The binder covers a patch of strands and loops on the RCK C-terminal domain of the Trk system potassium uptake protein TrkA homolog from Methanothermobacter thermautotrophicus. This surface mixes aliphatic side chains with charged groups, amides and accessible backbone.

Target sequence: ADLIVLGHGDAEILDMEIRSSKVVGKRVGDVSPTDKYIIVAIYNNGDLIIPQPDMVLERGTKVSVLVKTDAVKEATRRFTG

The starting antibody Fv: VH: EVKLLESGPGLVAPSESLSITCTISGFSVSSNVISWIRQPPGKGLEWLGVIYLDGSTYFNSLFKSRLSITRDNSKSQVFLEMDSLQTDDTAMYYCAKLGIVEDSKYWGQGTSVTVSS VL: EIVMTQSPKFMSTSIGDRVNITCKATQNVGGVVTWYQQKPGQSPQALIFLASNRYTGVPARFTGSGSGTDFTLTINNVKSEDLADYFCLQLNQMPYTFGSGTKLEIK

Backbone model:
């Protein structure tokens, strides 16, 4: 996944494919935002979707997540397993 | 392949309650977020509500809280209940997996509900 | 609630024709629109997701376009088996709302 470092290195944007049973089938608004990360985009089949709270996170979709640098590993495990 | 099958009472008297079961079969039953939709005779489709994996729900406010949706994951079933039926609740009732990906396209065959005295 | 208005309500066409069915949303739905075909006596079957993507198995003569508030389903080279009702659906925000429907008949 590509990394974009923001601010003074305080946050990164991670592109990840959703695979984890911890998030599949849940609403965007139930898993995001937290004090450590927020889902900022959903992609499927090349199409960009602006996340809405009641949208379902579906296996195989891709997400861009803005995450605090010290939470990158935690967020990666949460979304990809 | 996911398959959905509705089972309901067919005929219901006015002011009574409706209970419909959606049975889900196929792979990945644990990831099924299920919507209920109805279609009155000769008319368009109306989305009634949704149930998520954790049992939380969202209902279309047009039905004024007459709805209850529950699930039993051990039986791969989702249930629609509707109170205080009137004749204009006569419709074909469907369960469906709606979404933005290829495998979120499945609808049941529907079950016909007639509300008549 | 987002209202999805379809046009035309009814269309009679000939085999081989090109048909356009439009769906207009009362507010921006971000391209999160699904098109359905419902043949007589059947449940709806999905044709297009995210405005322009055909589901596997859907003939190439069905195409979708549009974004924001204006969406079009195009059927090129209409065939007799295309006799059906057609519906759009927005999945951008709840409550999810279907279009009013278009009945396509073949002369």
């Amino acid at each position: 996944a590509d990394l974009i470092v923001l601010g003074h290195g305080d946050a990164e944007i991670l592109d990840m494919e959703i695979r984890s049973s911890k998030v599949v089938g849940k609403r965007v608004g139930d898993v995001s935002p937290t004090d450590k990360y927020i889902i900022v985009a959903i992609y499927n089949n090349g199409d960009l979707i602006i996340p809405q709270p009641d949208m379902v996170l579906e296996r195989g979709t891709k997400v861009s997540v803005l995450v605090k640098t010290d939470a990158v590993k935690e967020a990666t495990r949460r979304f990809t397993g | 392949e996911v398959k959905l099958l509705e089972s309901g009472p067919g005929l219901v008297a006015p002011s009574e309650s409706l209970s419909i079961t959606c049975t889900i079969s196929g792979f990945s039953v644990s990831s099924n977020v299920i919507s209920w939709i109805r279609q009155p005779p000769g008319k368009g489709l109306e989305w009634l509500g949704v149930i998520y994996l954790d049992g939380s729900t969202y209902f279309n406010s047009l039905f004024k809280s007459r709805l209850s949706i529950t699930r039993d994951n051990s039986k791969s079933q989702v249930f629609l209940e509707m109170d205080s039926l009137q004749t204009d609740d006569t419709a074909m009732y469907y369960c469906a997996k709606l979404g933005i990906v290829e495998d979120s396209k499945y609808w049941g065959q529907g079950t016909s509900v007639t509300v008549s005295s | 609630e987002i209202v999805m208005t379809q046009s035309p309500k009814f269309m009679s066409t000939s085999i081989g024709d090109r048909v356009n069915i439009t769906c207009k949303a009362t507010q921006n739905v971000g391209g999160v629109v699904t098109w359905y075909q419902q043949k007589p006596g059947q449940s709806p079957q999905a044709l297009i997701f995210l405005a322009s993507n055909r589901y596997t198995g859907v003939p190439a003569r069905f195409t979708g376009s549009g974004s924001g508030t204006d969406f079009t389903l195009t059927i090129n080279n209409v065939k007799s088996e295309d006799l059906a009702d057609y519906f759009c659906l927005q999945l951008n925000q709840m409550p999810y709302t279907f279009g009013s429907g278009t009945k396509l008949e073949i002369k």

Structures and outcomes are computed, not measured, with each mutation's effect inferred from how a structure prediction model scores the interface. Numbering is sequential along each chain, and binder residues are marked heavy or light.

At the start, CDR-H1 and CDR-H2 lie against target Gly25, Arg27, Asp54 and Val56, while CDR-H3 meets target Asn44 and Glu58. CDR-L2 covers target Asn44, Asn45, Asp47 and Ile49, and CDR-L3 reaches target Asp54. Each variant is made from and compared with the baseline, the best design so far.

What does light F49Y/N92T do? It ranks far lower and is dropped. In the baseline, light Phe49 in the framework grazes target Asn44 and Asn45, and light Asn92 in CDR-L3 just reaches target Gln52 and Met55. The variant cannot be placed reliably on the target. Such faint contacts do not explain the loss, and neither mutation can be blamed individually.

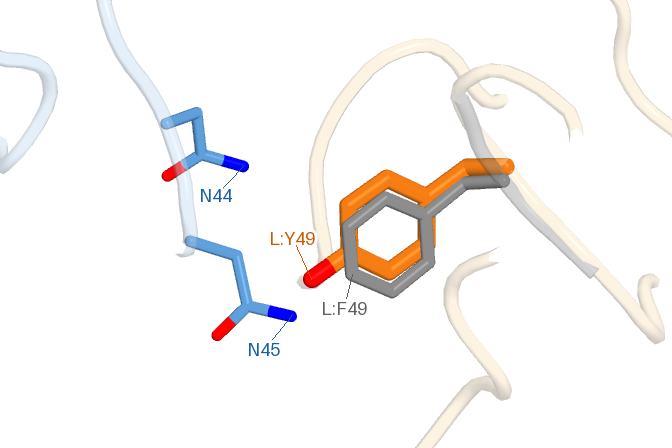
Light F49Y is laid onto the baseline pose, with the old side chain gray, the new one orange, and target Asn44 and Asn45 blue. In every panel, a dashed line is a polar contact in that particular model; some don't hold up in repeat predictions, and the text doesn't count them.

How does light G31N, in CDR-L1, fare? The predicted effect is strongly negative. Light Gly31 has no consistent contact with the target, and with asparagine the model finds no dependable arrangement of the complex. The contacts offer no reason for the result on this baseline.

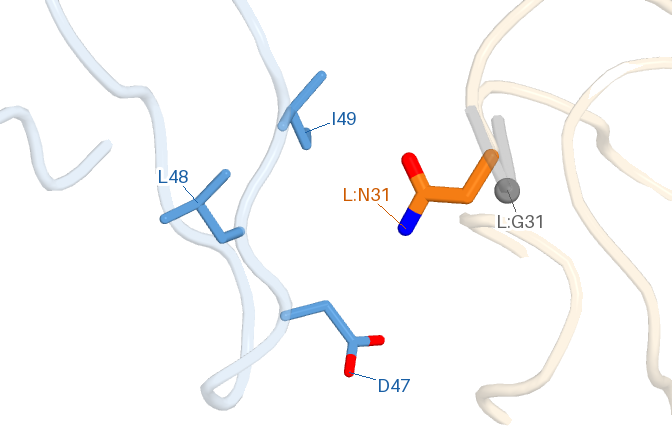
Light G31N is shown with target Asp47, Leu48 and Ile49.

What follows from heavy V33T/light M94T? A large predicted loss. Heavy Val33 in CDR-H1 rests against target Gly25 and Val56, and light Met94 in CDR-L3 against target Asp54; where the threonines would sit is uncertain. One mutation puts a hydroxyl into a nonpolar contact and the other shortens a flexible side chain, so either could spoil the fit.

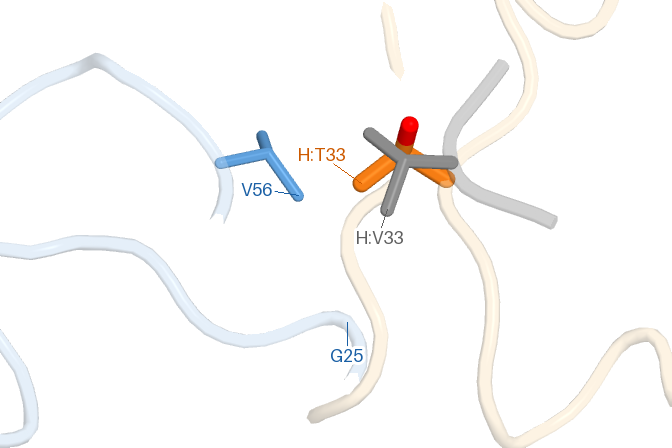
Heavy V33T appears beside target Gly25 and Val56.

Where does light L50Q, in CDR-L2, rank? Lower than the baseline. Light Leu50 nestles among target Asn44, Asp47 and Ile49, whereas the glutamine variant has no trustworthy placement. A longer side chain ending in an amide may fit this spot poorly.

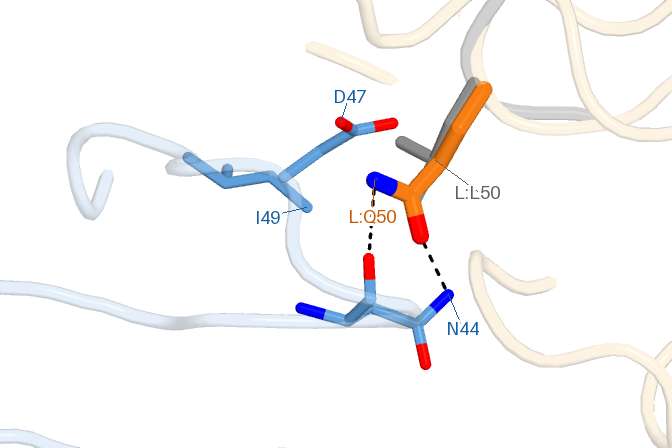
Light L50Q is drawn with target Asn44, Asp47 and Ile49.

What about heavy L53Q/light L50T? The ranking is about the same, so the baseline stays. Heavy Leu53 in CDR-H2 lies against target Gly25, which glutamine only brushes. Light Thr50 trades the leucine's packing for a hydrogen bond to target Asn44.

Elsewhere, heavy Lys97 gains a salt bridge to target Glu58, light Phe49 settles against target Asn44, and the light Met94 backbone bonds to target Asp54, while heavy Ser56 loses its hydrogen bond to target Arg27. These shifts may offset one another. In this combination, at least, light position 50 accepts a small polar residue.

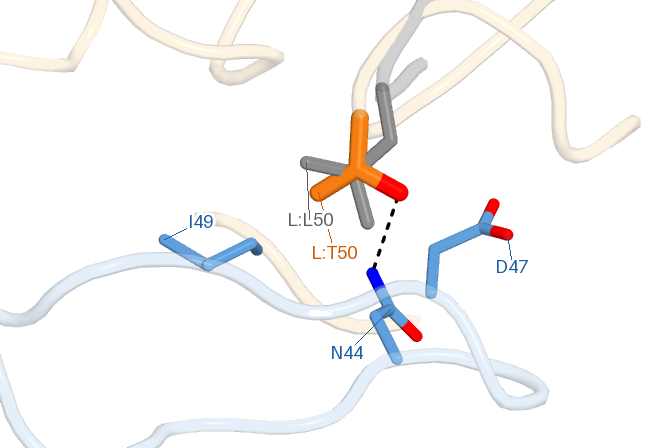
Light L50T is shown among target Asn44, Asp47 and Ile49.

What is the effect of heavy S56W, in CDR-H2? It is far inferior by the score. Heavy Ser56 hydrogen-bonds to target Arg27, and with tryptophan the binder's position is unresolved. The previous variant loses that bond without falling in rank, so the bulky ring is the likelier cause.

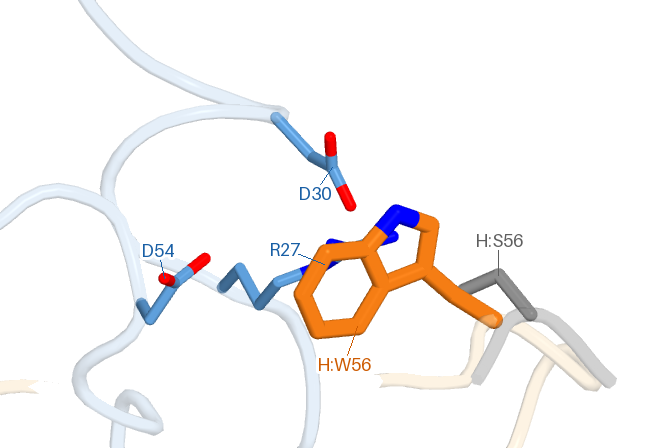
Heavy S56W is laid onto the baseline pose near target Arg27, Asp30 and Asp54.

How does heavy V33I/L53T compare? It ranks far higher, and both mutations enter the baseline. Heavy Ile33 keeps the valine's contacts with target Gly25 and Val56. Heavy Thr53 lies against target Gly25, as leucine does, and adds a hydrogen bond to the backbone of target Val24.

The light Met94 backbone also bonds to target Asp54, and heavy Asp54 no longer sits close to the like charge of target Asp30. Heavy Ser56 gives up its bond to target Arg27, and light Asn53 its packing against target Asn45. A closer fit around the target's glycine and less repulsion may account for the gain, but neither mutation is tested alone.

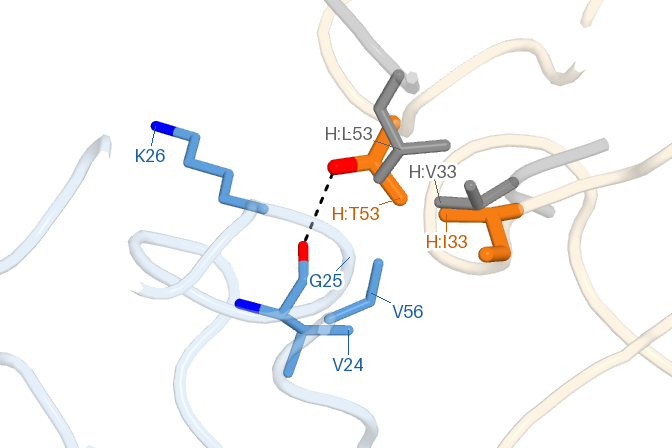
Heavy V33I/L53T is drawn with target Val24, Gly25, Lys26 and Val56.

What happens with heavy T53V? The predicted effect is about neutral, and threonine stays. Valine has a similar shape but no hydroxyl, so it forfeits the bond to target Val24 and rests against target Gly25 and Lys26. Heavy Ile33 loses its packing against target Gly25, light Met94 loses its bond to target Asp54, and heavy Asp54 again approaches target Asp30. A compact, branched shape may therefore matter more at heavy position 53 than hydrogen bonding.

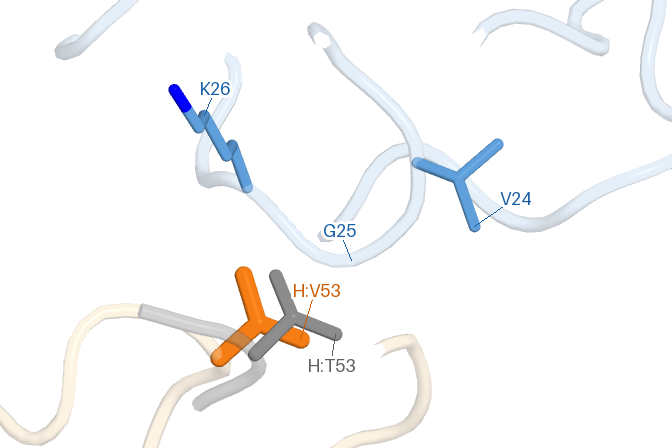
Heavy T53V appears with target Val24, Gly25 and Lys26.

What comes of heavy Y58W/L98V? The variant ranks far lower. Heavy Tyr58 in CDR-H2 skims target Arg27, and heavy Leu98 in CDR-H3 skims target Glu58; neither replacement keeps a consistent contact. These small differences explain little, though either residue might help support its loop.

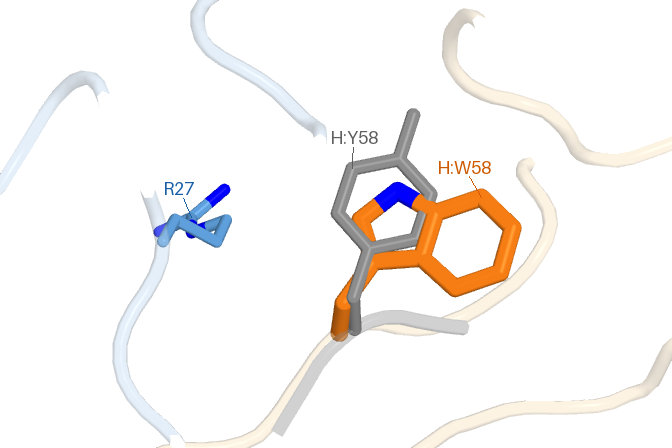
Heavy Y58W is shown with target Arg27.

How is heavy G99N, in CDR-H3, rated? It is inferior by the score. Heavy Gly99 hardly meets target Glu58, while asparagine hydrogen-bonds to that residue and to the backbone of target Val56. However, the heavy Ile100 backbone loses its own bond to target Glu58, and heavy Ile33 slips away from target Gly25. The added side chain seems to displace interactions worth more than those it brings.

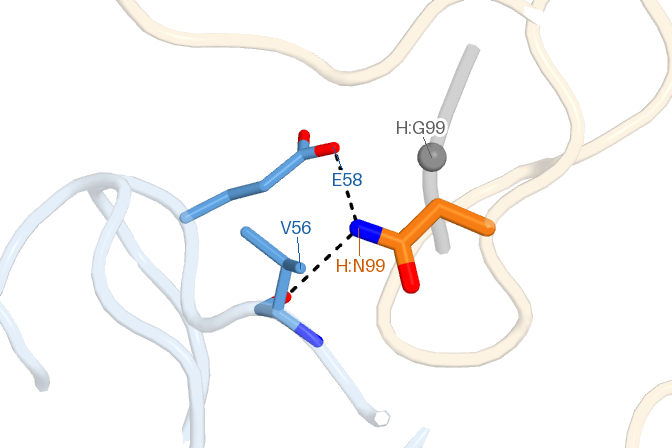
Heavy G99N is drawn beside target Val56 and Glu58.

What does heavy K97E/I100P do in the same loop? It brings a large predicted loss. In the baseline, heavy Lys97 has no lasting target contact, and the heavy Ile100 backbone bonds to target Glu58. The variant yields no reliable complex. Proline removes a backbone NH and restricts the loop, while glutamate could repel target Glu58; either might be responsible.

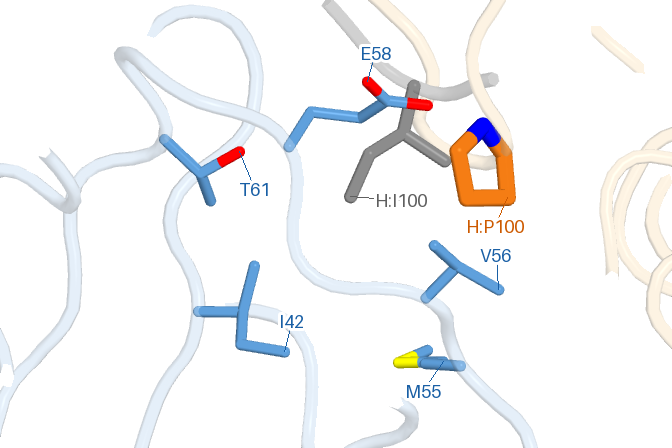
Heavy I100P appears with target Ile42, Met55, Val56, Glu58 and Thr61.

And heavy S104Y, also in CDR-H3? Its predicted effect is sharply negative. Heavy Ser104 hydrogen-bonds to target Glu58, but the tyrosine variant's contacts cannot be assigned with confidence. Tyrosine carries its hydroxyl at the far end of a large ring, probably too far out to serve the same role.

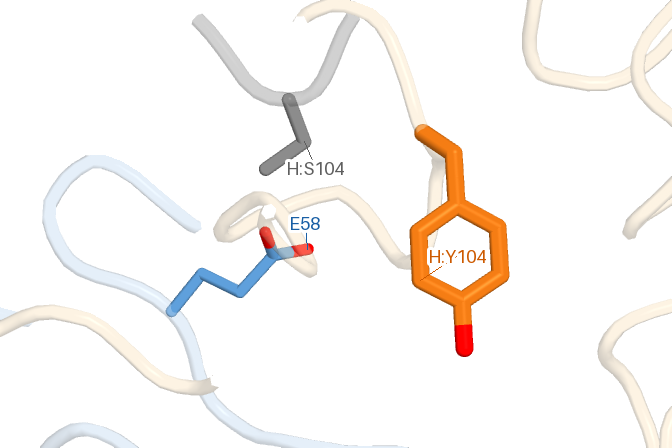
Heavy S104Y is laid onto the baseline pose beside target Glu58.

Where does heavy I33Y stand? It ranks far below the baseline. Heavy Ile33 fits against target Gly25 and Val56, and tyrosine leaves the binding geometry in doubt. A space that accommodates valine or isoleucine may be too tight for an aromatic ring.

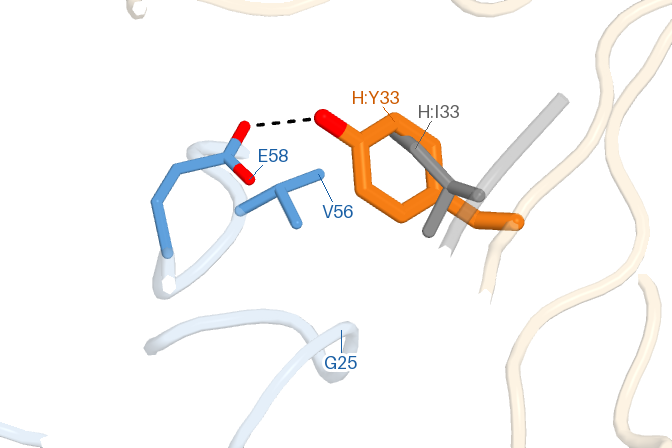
Heavy I33Y is shown with target Gly25, Val56 and Glu58.

What is the result of heavy Y52Q, in CDR-H2? A steep predicted loss. Heavy Tyr52 lies against target Arg27 and Val56, and no convincing placement emerges with glutamine. The ring probably offers these side chains a broad surface that a flexible amide cannot supply.

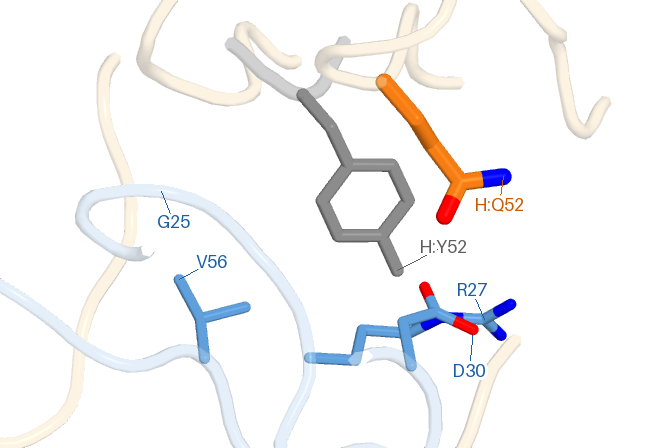
Heavy Y52Q is drawn with target Gly25, Arg27, Asp30 and Val56.

How does light G31N fare on the present baseline? The predicted effect is positive, and the mutation is carried forward. Light Gly31 only grazes target Ile49, whereas asparagine hydrogen-bonds to the backbone of target Leu48, a natural partner for an amide. The same mutation ranks far lower without heavy V33I/L53T. Those changes may seat the binder so that CDR-L1 is within reach, which illustrates how a mutation's value can depend on the other chain.

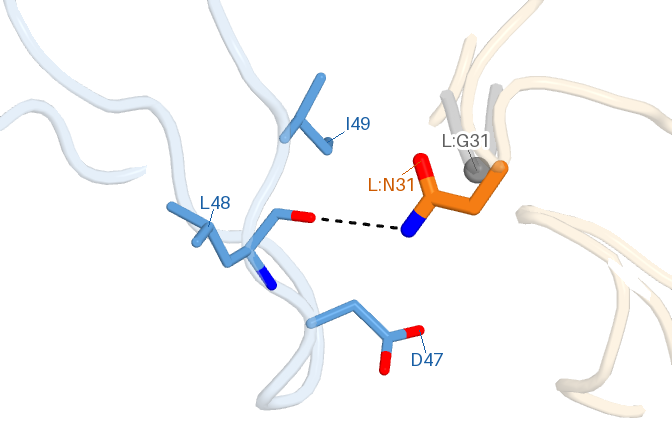
Light G31N appears beside target Asp47, Leu48 and Ile49.

What does heavy S31G/I33V do in CDR-H1? It ranks about level, leaving the baseline in place. Heavy Ser31 brushes target Val24 and Arg59, and glycine brushes only the former. Heavy Val33 retains the packing against target Gly25 and Val56. Heavy Tyr52 gains contact with target Lys26 and a bond to the target Asp54 backbone, and heavy Ser56 bonds to target Arg27 again. Valine thus looks acceptable, hinting that heavy L53T matters more in the earlier pair, although the accompanying glycine clouds that comparison.

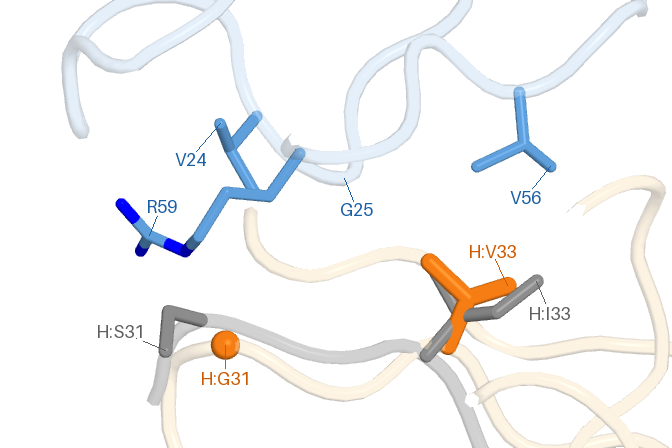
Heavy S31G/I33V is shown with target Val24, Gly25, Val56 and Arg59.

How does heavy S31G/V101T compare? It ranks lower and is set aside. Heavy Gly31 lightly touches target Val24 and Gly25, where serine touches target Val24 and Arg59. In CDR-H3, heavy Thr101 keeps the valine's packing against target Glu58 and adds a hydrogen bond to it. Yet heavy Thr53 loses its bonds to the backbone of target Val24 and Gly25, suggesting a shift in seating. Since heavy S31G is tolerated in the previous variant, suspicion leans toward heavy V101T, without isolating it.

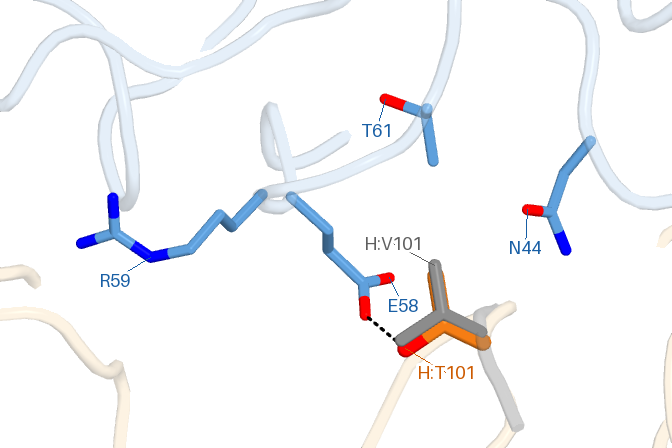
Heavy V101T is drawn with target Asn44, Glu58, Arg59 and Thr61.

The best design overall carries heavy V33I/L53T and light G31N. It ranks far higher than the start, and its predicted interface is moderately confident.

Its sequence: VH: EVKLLESGPGLVAPSESLSITCTISGFSVSSNIISWIRQPPGKGLEWLGVIYTDGSTYFNSLFKSRLSITRDNSKSQVFLEMDSLQTDDTAMYYCAKLGIVEDSKYWGQGTSVTVSS VL: EIVMTQSPKFMSTSIGDRVNITCKATQNVGNVVTWYQQKPGQSPQALIFLASNRYTGVPARFTGSGSGTDFTLTINNVKSEDLADYFCLQLNQMPYTFGSGTKLEIK

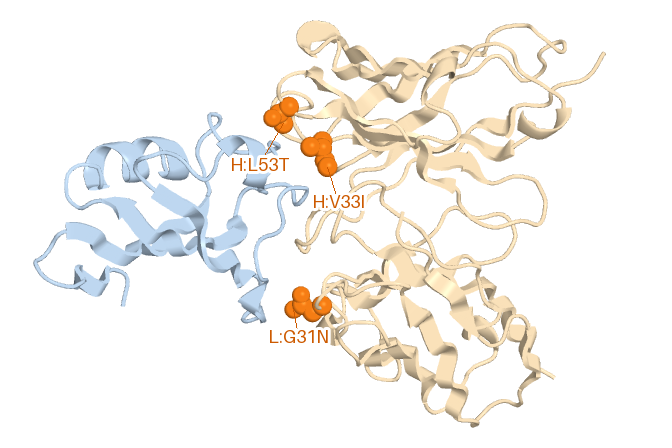
The final complex has the target in pale blue and the binder in pale orange, with heavy V33I/L53T and light G31N as orange spheres.

Around target Gly25, Arg27 and Val56, the predictions favor a close fit: isoleucine or valine at heavy position 33, the aromatic ring of heavy Tyr52, and a compact threonine or valine at heavy position 53. Around target Glu58, they favor keeping CDR-H3 intact, with heavy Gly99, the bonding backbone of heavy Ile100, nonpolar heavy Val101 and small, polar heavy Ser104.

Along target Asn44 to Ile49, the preferred design uses light Phe49 and Leu50 for packing and light Asn53 for hydrogen bonding. Light Asn31 adds a bond to the target backbone, but is favored only alongside the heavy mutations. Light Met94 covers target Asp54.

The predictions disfavor large aromatics at heavy positions 33, 56 and 104, and glutamine at heavy position 52 or light position 50. They also count against extra hydrogen bonds to target Glu58 that come at the expense of the fit around target Gly25.